A tryptophan, flanked in the sequence by strand tyrosines, marked this site on CutA1, a divalent ion tolerance protein from Pseudomonadota. The site also took in two helices and loops rich in charged and polar side chains. The binder was a nanobody, and both chains are numbered sequentially. Nothing here was measured: every structure and every effect on binding is a prediction.

Target sequence: MKIYFIYSTFKNIKSAKLLASKLVKNKLAACANIIPTIYSTYIWKNKTYTDKECSMIIKTTKSRVKKAINFIKANHSYECPAITAFPISDTHKAFQKWVKDQTK

Starting nanobody: QVQLVQSGGGLVQAGGSLRLSCAASVRVSTKGAMGWYRQAPGKQRELVADITRGGMTVYADSGKGRFTISRDNAKNTVYLQMNRLKPEDTAVYYCHAERGFGPGFGAWGQGTQVTVSS

Co-folded model of the target and the binder:
Amino acid sequence: MKIYFIYSTFKNIKSAKLLASKLVKNKLAACANIIPTIYSTYIWKNKTYTDKECSMIIKTTKSRVKKAINFIKANHSYECPAITAFPISDTHKAFQKWVKDQTK
Amino acid sequence: QVQLVQSGGGLVQAGGSLRLSCAASVRVSTKGAMGWYRQAPGKQRELVADITRGGMTVYADSGKGRFTISRDNAKNTVYLQMNRLKPEDTAVYYCHAERGFGPGFGAWGQGTQVTVSS
């Protein structure tokens, strides 16, 4: 059985920390890692932007991933947030069990 | 051509209360967070509070415990209840609505003066 990571980006660390706490408390994620500073570069309406953001890696299970995405979407500050999930092909077995146990 | 219309504000004695309102037009998406920033003379604009569509709130330390943000998603309106106001709360308060993929795309209200006398 595979665990899932969800990746999303956030405007500031305070909102990311609060969302991470709620995800774990609601058993939608076993844990979330916050990377406090990233630089996001993109083109929008023919202009190049570089924004300072933070990012989050959310560790969860197949059974929770859909609910976790919906929770992140509802409580995201951005109108069109990046929220992407992917299955993990290989995981240390004890960690996999722990993630399952924390998302029950 | 402001899509966010603010109301409330004004002069109040220290210890008093004010309620700010901000209504977004139907054409302004409210899927992102809405909230309030403030700017005192000579200072940078700073977050006061914001609230997501799902109701998650973030408060700046300066107003924590005294300010309450709420939103009515059906009316595209956000409210800031400010209690136990202090002279240091004196500033222009701006409504903000997040747009797009990240920071810098938001819409801003026109600003309203809040003045707290001692």

At the start, the nanobody's CDR3 lay against target Y42 and W44 and paired its backbone with target E79 and C80. CDR1 met target S77 and E79, while CDR2 rested on the helices. Binder D50 and E98 formed salt bridges with target K11, and framework D61 formed one with target K14.

Round 1 tried F105L in CDR3, and predicted affinity stayed about level. The phenylalanine had rested on target Y42 and W44, whereas the smaller leucine found no lasting contact, which suggested that the ring contributed little in this setting. The change was not kept.

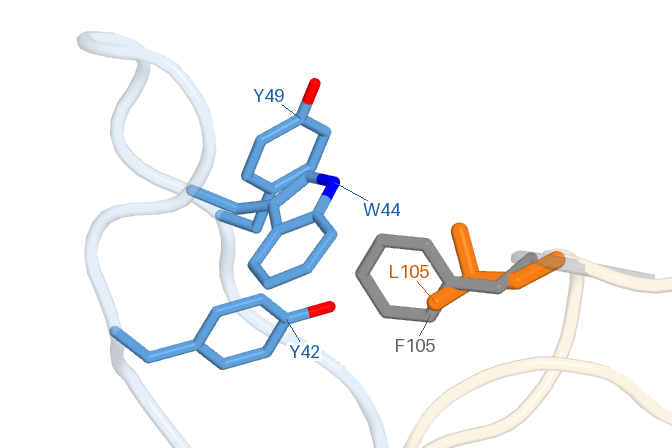
F105L near target Y42, W44 and Y49, with the old side chain gray, the new one orange and target residues blue. In every panel, a dashed line is a polar contact in that particular model; only those that persist from model to model count as bonds in the text.

Round 2 combined E98D and G104S, both in CDR3, and was predicted to boost binding. The shorter aspartate kept the salt bridge to target K11 and the contact with S77, and now also packed against the lysine. Where glycine had made no lasting contact, serine leaned on target Y49 and hydrogen-bonded to D51. A snugger charge pair and a new polar anchor could each have helped. Both changes were carried forward.

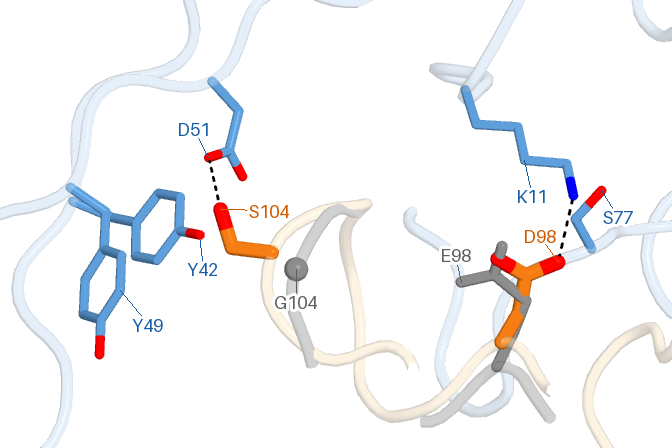
E98D and G104S with target K11, Y49, D51 and S77.

In round 3, G100H and S104Q left predicted binding essentially unchanged. Histidine preserved the backbone hydrogen bonds to target E79 and C80 and reached W44, while glutamine still met Y49 and hydrogen-bonded to D51. Elsewhere, binder M56 gained a backbone hydrogen bond to target N75, but binder F101 left target C80. Gains and losses may have cancelled, and neither change was adopted.

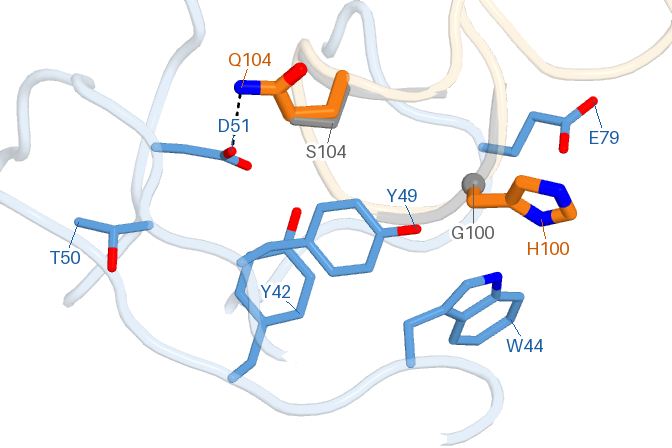
G100H and S104Q among target W44, Y49, D51 and E79.

With P103A and S104T, round 4 came out behind in the prediction. Proline had fitted against target D51, E53 and Y78, but alanine only grazed K11 and Y78. Threonine reproduced the serine's contacts, so the likelier cause was the loss of the proline ring, which both fills space and stiffens a loop. The pair was dropped.

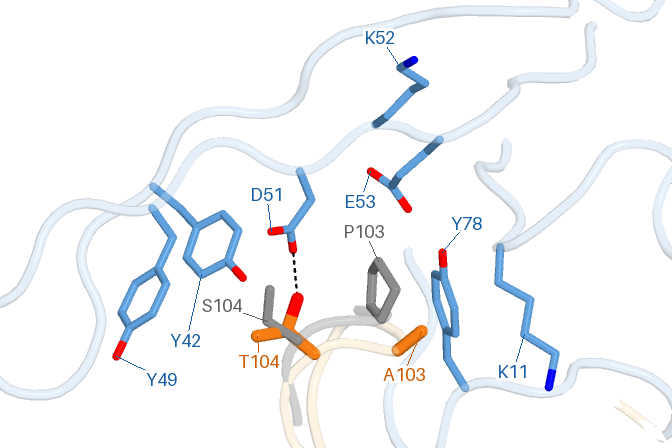
P103A and S104T beside target K11, Y49, D51, E53 and Y78.

Round 5 introduced V58M in CDR2 and D98K in CDR3, and predicted affinity decreased sharply. Methionine touched target K14 and S15 just as valine had. Lysine at 98, however, replaced the acid that had paired with target K11 with a like charge. That salt bridge vanished, as did those from binder D50 to target K11 and binder D61 to target K14. Charge repulsion was the most plausible explanation, and both changes were discarded.

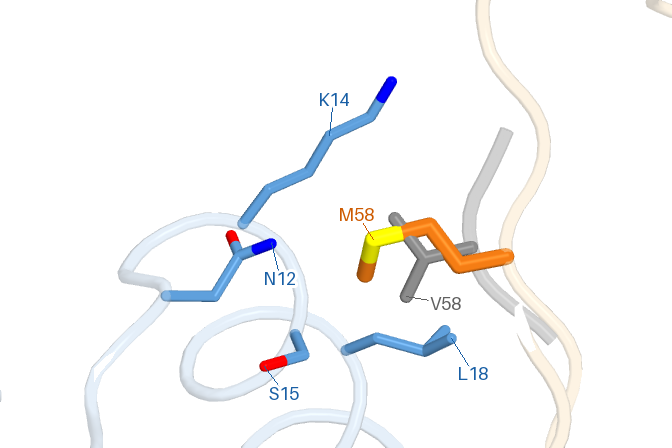
V58M against target N12, K14, S15 and L18.

V28L in CDR1 and Y59E in CDR2, tested in round 6, made no real difference to predicted binding. Leucine, like valine, only brushed target E79. Position 59 hydrogen-bonded to target K14 through its backbone, which glutamate could do as well as tyrosine, and the new acid formed no salt bridge. Neither change was retained.

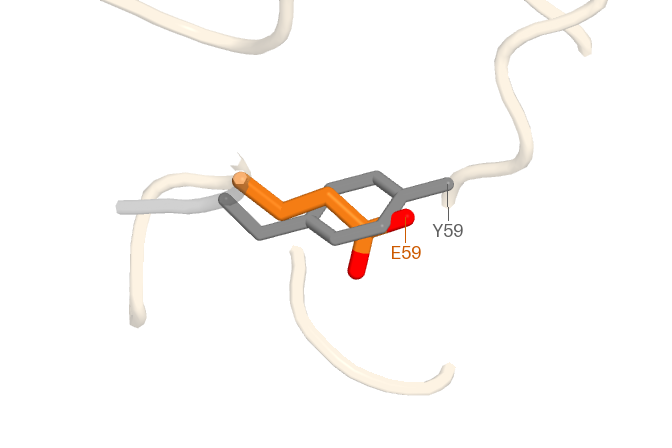
Y59E, with no target residue close enough to be drawn.

Round 7 paired G100Y with F105L and was predicted to improve binding. Tyrosine maintained the backbone bonds to target E79 and C80 and laid its ring against W44, although binder F101 lost touch with target C80. Leucine, which had found no hold in round 1, now covered target Y42, W44 and Y49 as the phenylalanine did. A broad aromatic contact with the tryptophan was a reasonable source of the gain, but histidine had also reached it without a net benefit, and tyrosine was never tested alone. Both changes joined the best design so far.

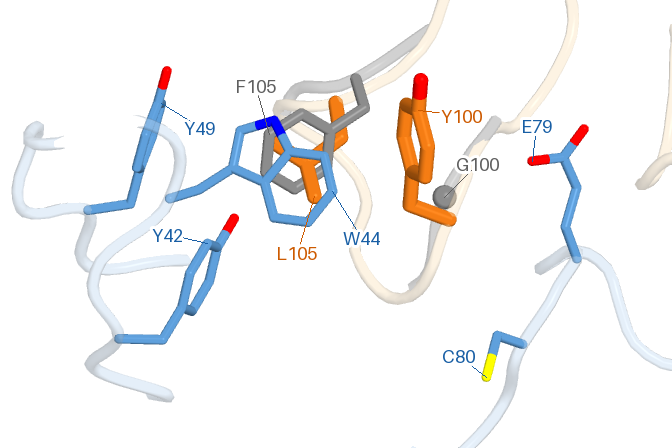
G100Y and F105L with target Y42, W44, Y49, E79 and C80.

R99H and Y100Q followed in round 8 and were predicted to diminish binding severely. The complex could not be modelled with confidence, so the new contacts were unknown. Arginine had formed a salt bridge with target E79, which a mostly neutral histidine would struggle to replace, and glutamine lacked the ring that had met W44. Either loss may have mattered, and the pair was rejected.

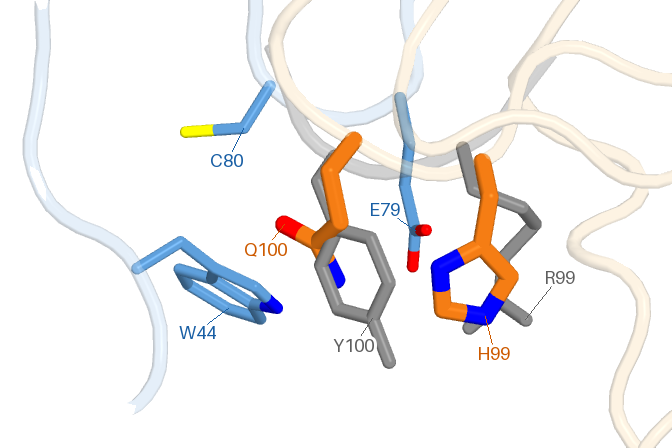
R99H and Y100Q near target W44, E79 and C80.

Round 9 brought T30I in CDR1 and G102A in CDR3, and predicted affinity increased. Isoleucine only skimmed target E79, where threonine had made no lasting contact. Glycine 102 had lightly touched target D51 and Y78, whereas alanine set its methyl group against Y42. Binder P103 also gained contact with target K11, and binder S104 added a backbone hydrogen bond to target D51. This pattern suggested a better seated CDR3, although the changes were not separated. Both were kept.

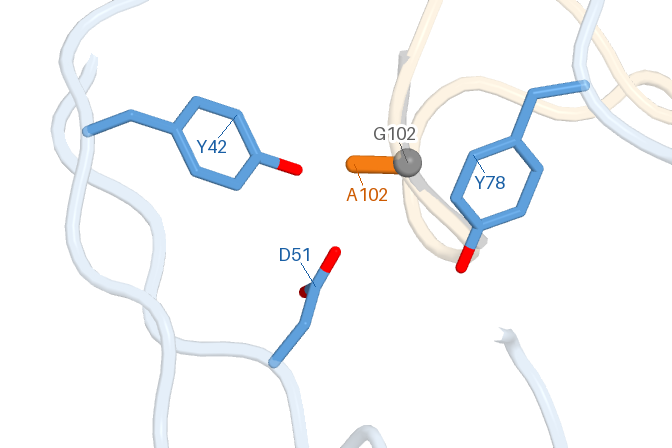
G102A among target Y42, D51 and Y78.

In round 10, the CDR2 changes M56W and T57F came out roughly even in the prediction. Methionine had lain on target L18, K22 and N75, and tryptophan extended this to L19 and F71 while hydrogen-bonding to N75. Phenylalanine, like threonine, scarcely reached target L18, and binder V58 shifted from target S15 to L18. The contacts did not explain why the broader coverage earned nothing. The design stayed as it was.

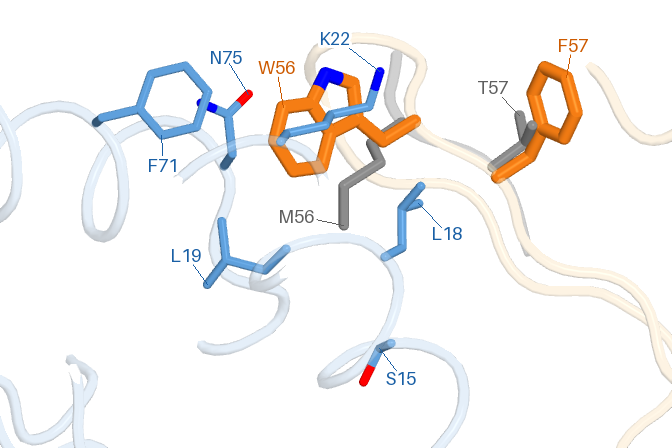
M56W and T57F beside target L18, L19, K22, F71 and N75.

Round 11 made the changes D50Y in CDR2 and P103F in CDR3, which were predicted to impair binding. Tyrosine traded the salt bridge with target K11 for packing on that lysine and hydrogen bonds to N12 and S15. Phenylalanine touched only target K11, giving up the proline's contacts with D51, E53 and Y78. Together with round 4, this hinted that proline's shape suited the spot better than a smaller or larger group, though the lost charge pair could also have been responsible. Neither change went forward.

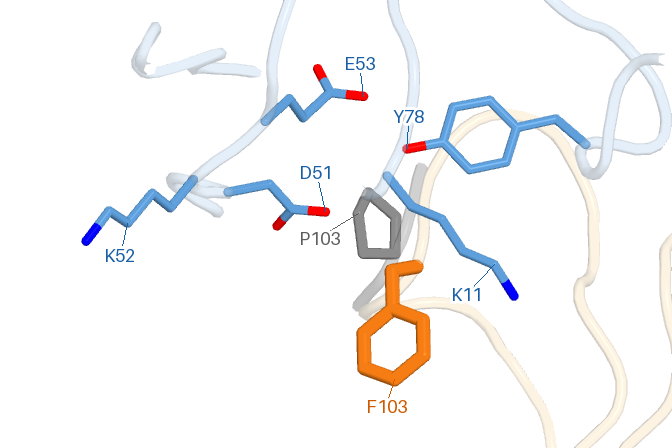
P103F with target K11, D51, E53 and Y78.

G32Y in CDR1 and Y59N in CDR2 put round 12 far behind in the prediction. Glycine had sat lightly against target S77, Y78 and E79. Tyrosine packed on E79, but the neighbouring binder A33 lost its backbone hydrogen bond to target S77. Position 59 only grazed target K14 before and after, so the likelier problem was bulk at 32 pushing the backbones apart. The changes were set aside.

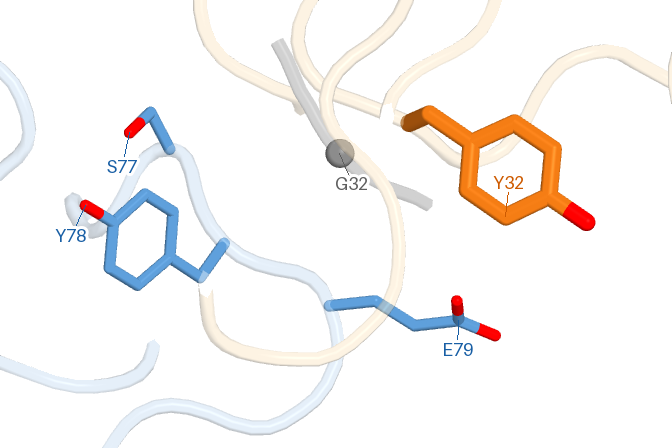
G32Y beside target S77, Y78 and E79.

Round 13 tested A33P in CDR1 with A102L in CDR3, and predicted affinity fell steeply. No reliable binding arrangement emerged. Alanine 33 had packed on target S77 and paired with its backbone, and proline has no amide hydrogen to donate to such a pairing. Leucine may also have been too large for the place alanine 102 had filled against target Y42. Both were abandoned.

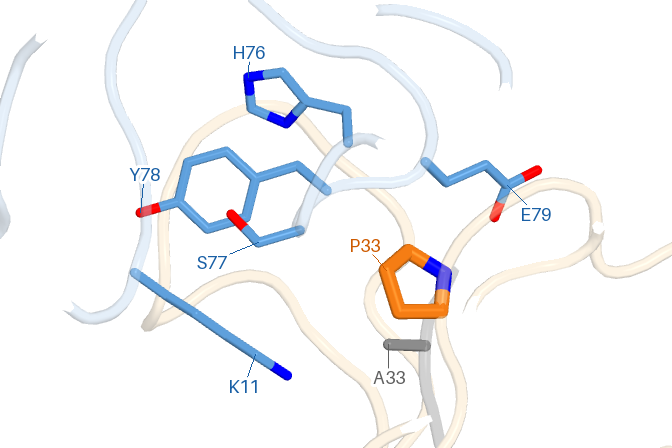
A33P near target K11, H76, S77 and Y78.

Round 14, combining G32Y with Y100P, was predicted to impair binding greatly. Again the model gave no trustworthy placement. Tyrosine at 32 had already coincided with a lost backbone bond, and proline at 100 would be expected to disrupt the pairing with target E79 and C80 while removing the ring from W44. Neither change was kept.

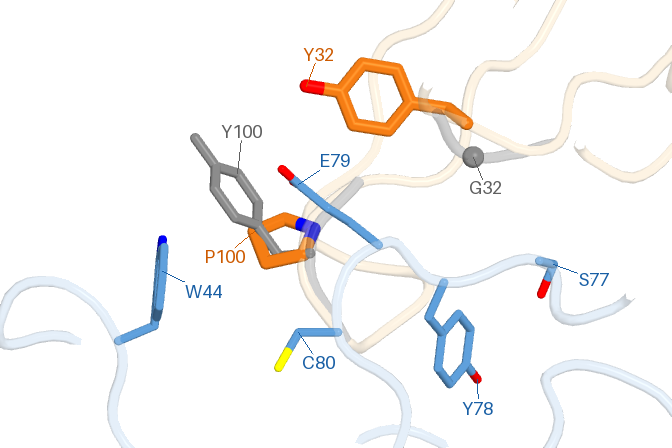
G32Y and Y100P with target W44, S77, Y78, E79 and C80.

In round 15, T52V in CDR2 came out ahead in the prediction. Threonine had hydrogen-bonded to target N75 in the starting design, but by now it only brushed N75, H76 and S77. Valine, of similar shape with a methyl in place of the hydroxyl, packed against N75. The gain belonged to this change alone, and probably came from replacing an underused polar group with a nonpolar contact. It was carried forward.

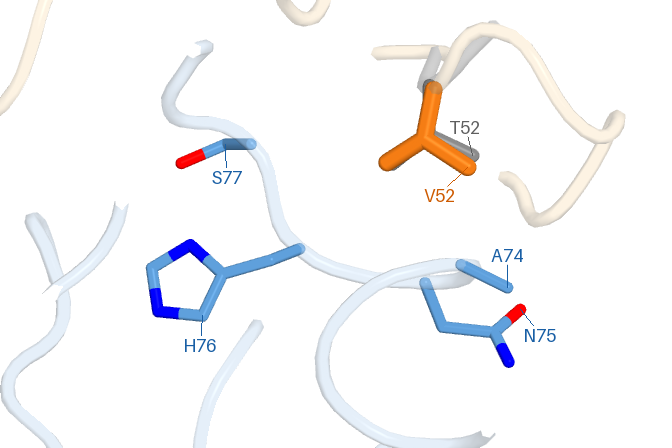
T52V beside target A74, N75, H76 and S77.

D98Q and Y100T, the changes of round 16, were predicted to diminish binding heavily. Glutamine touched target S77 and Y78 but lost both the packing and the salt bridge with K11. Threonine retained the backbone bonds and still met target W44, though with a smaller surface to offer. As in round 5, the result pointed toward a need for negative charge at 98, without proving it. The pair was not adopted.

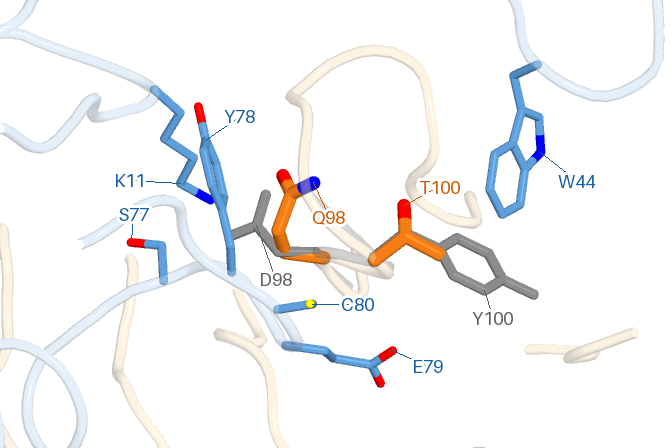
D98Q and Y100T with target K11, W44, S77, Y78 and E79.

Round 17 joined G32H to V58I, and predicted affinity decreased markedly. Isoleucine kept the valine's contacts with target K14 and S15 and added L18. Histidine, like tyrosine earlier, leaned on target E79 while binder A33 lost its backbone bond to target S77. The same loss with different partner changes strengthened the inference that position 32 had no room for a ring. Both changes were dropped.

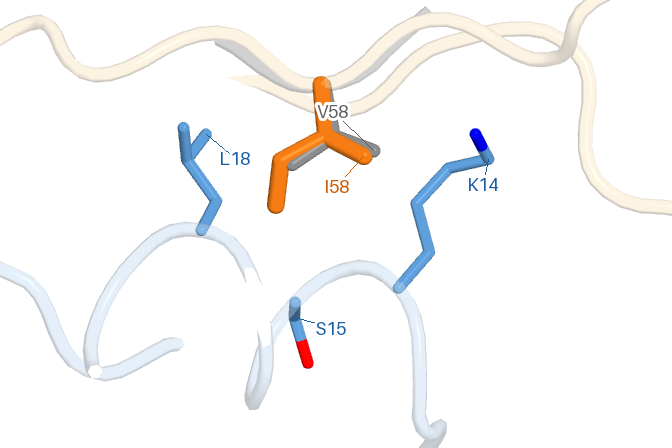
V58I against target K14, S15 and L18.

Round 18 tried Y59Q alone, with no appreciable effect on predicted binding. Tyrosine and glutamine both made only glancing contact with target K14, consistent with a side chain that had little role in the interface. Tyrosine stayed.

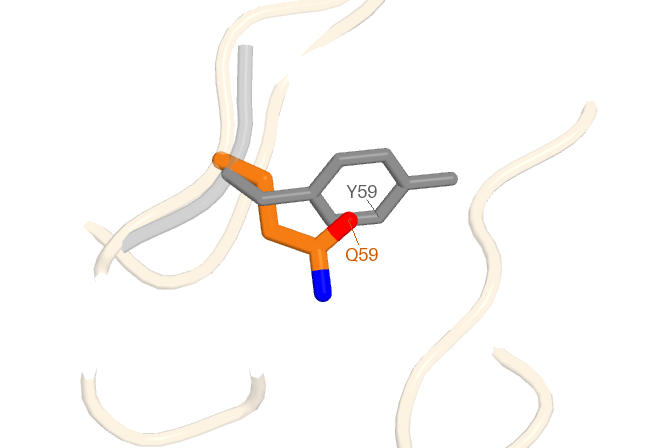
Y59Q, with no target residue near enough to be shown.

The best design overall was the one from round 15, carrying T30I, T52V, E98D, G100Y, G102A, G104S and F105L. It came out far ahead of the starting nanobody in the prediction, with a confidently modelled interface.

Final nanobody: QVQLVQSGGGLVQAGGSLRLSCAASVRVSIKGAMGWYRQAPGKQRELVADIVRGGMTVYADSGKGRFTISRDNAKNTVYLQMNRLKPEDTAVYYCHADRYFAPSLGAWGQGTQVTVSS

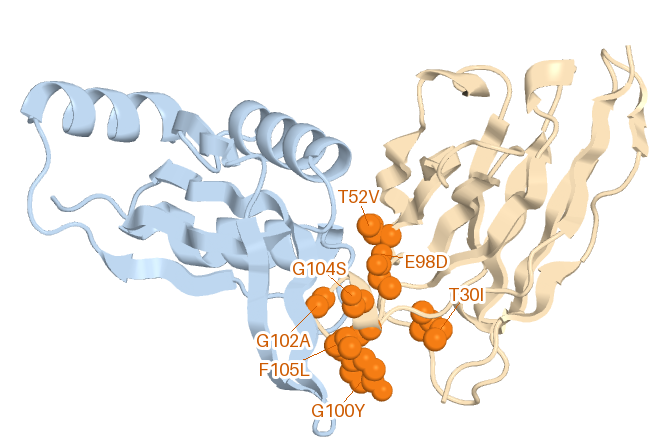
The final complex, with the target pale blue, the binder pale orange and the side chains that differ from the start as orange spheres.

Taken together, the predictions favored a binder that paired its backbone with the target's S77 to C80 loop, through A33 and position 100, with glycine at 32 leaving room for the approach. They also favored complementary charges: aspartates at binder 50 and 98 for target K11, D61 for target K14, and R99 for target E79.

Over the target's aromatic patch of Y42, W44 and Y49, the preferred CDR3 offered rings at 100 and 101, a small alanine at 102 and leucine at 105. Proline at 103 fitted against target K11, D51, E53 and Y78, and serine at 104 supplied hydrogen bonds to target D51. On the helices, moderate nonpolar side chains at binder 52, 56 and 58 sufficed, while position 59 tolerated polar replacements.

The predictions argued against rings at 32, proline at the backbone-pairing positions 33 and 100, replacement of P103, and loss or reversal of the charges facing target K11 and E79. Because these warnings came from paired changes, each remains an inference about which change was responsible.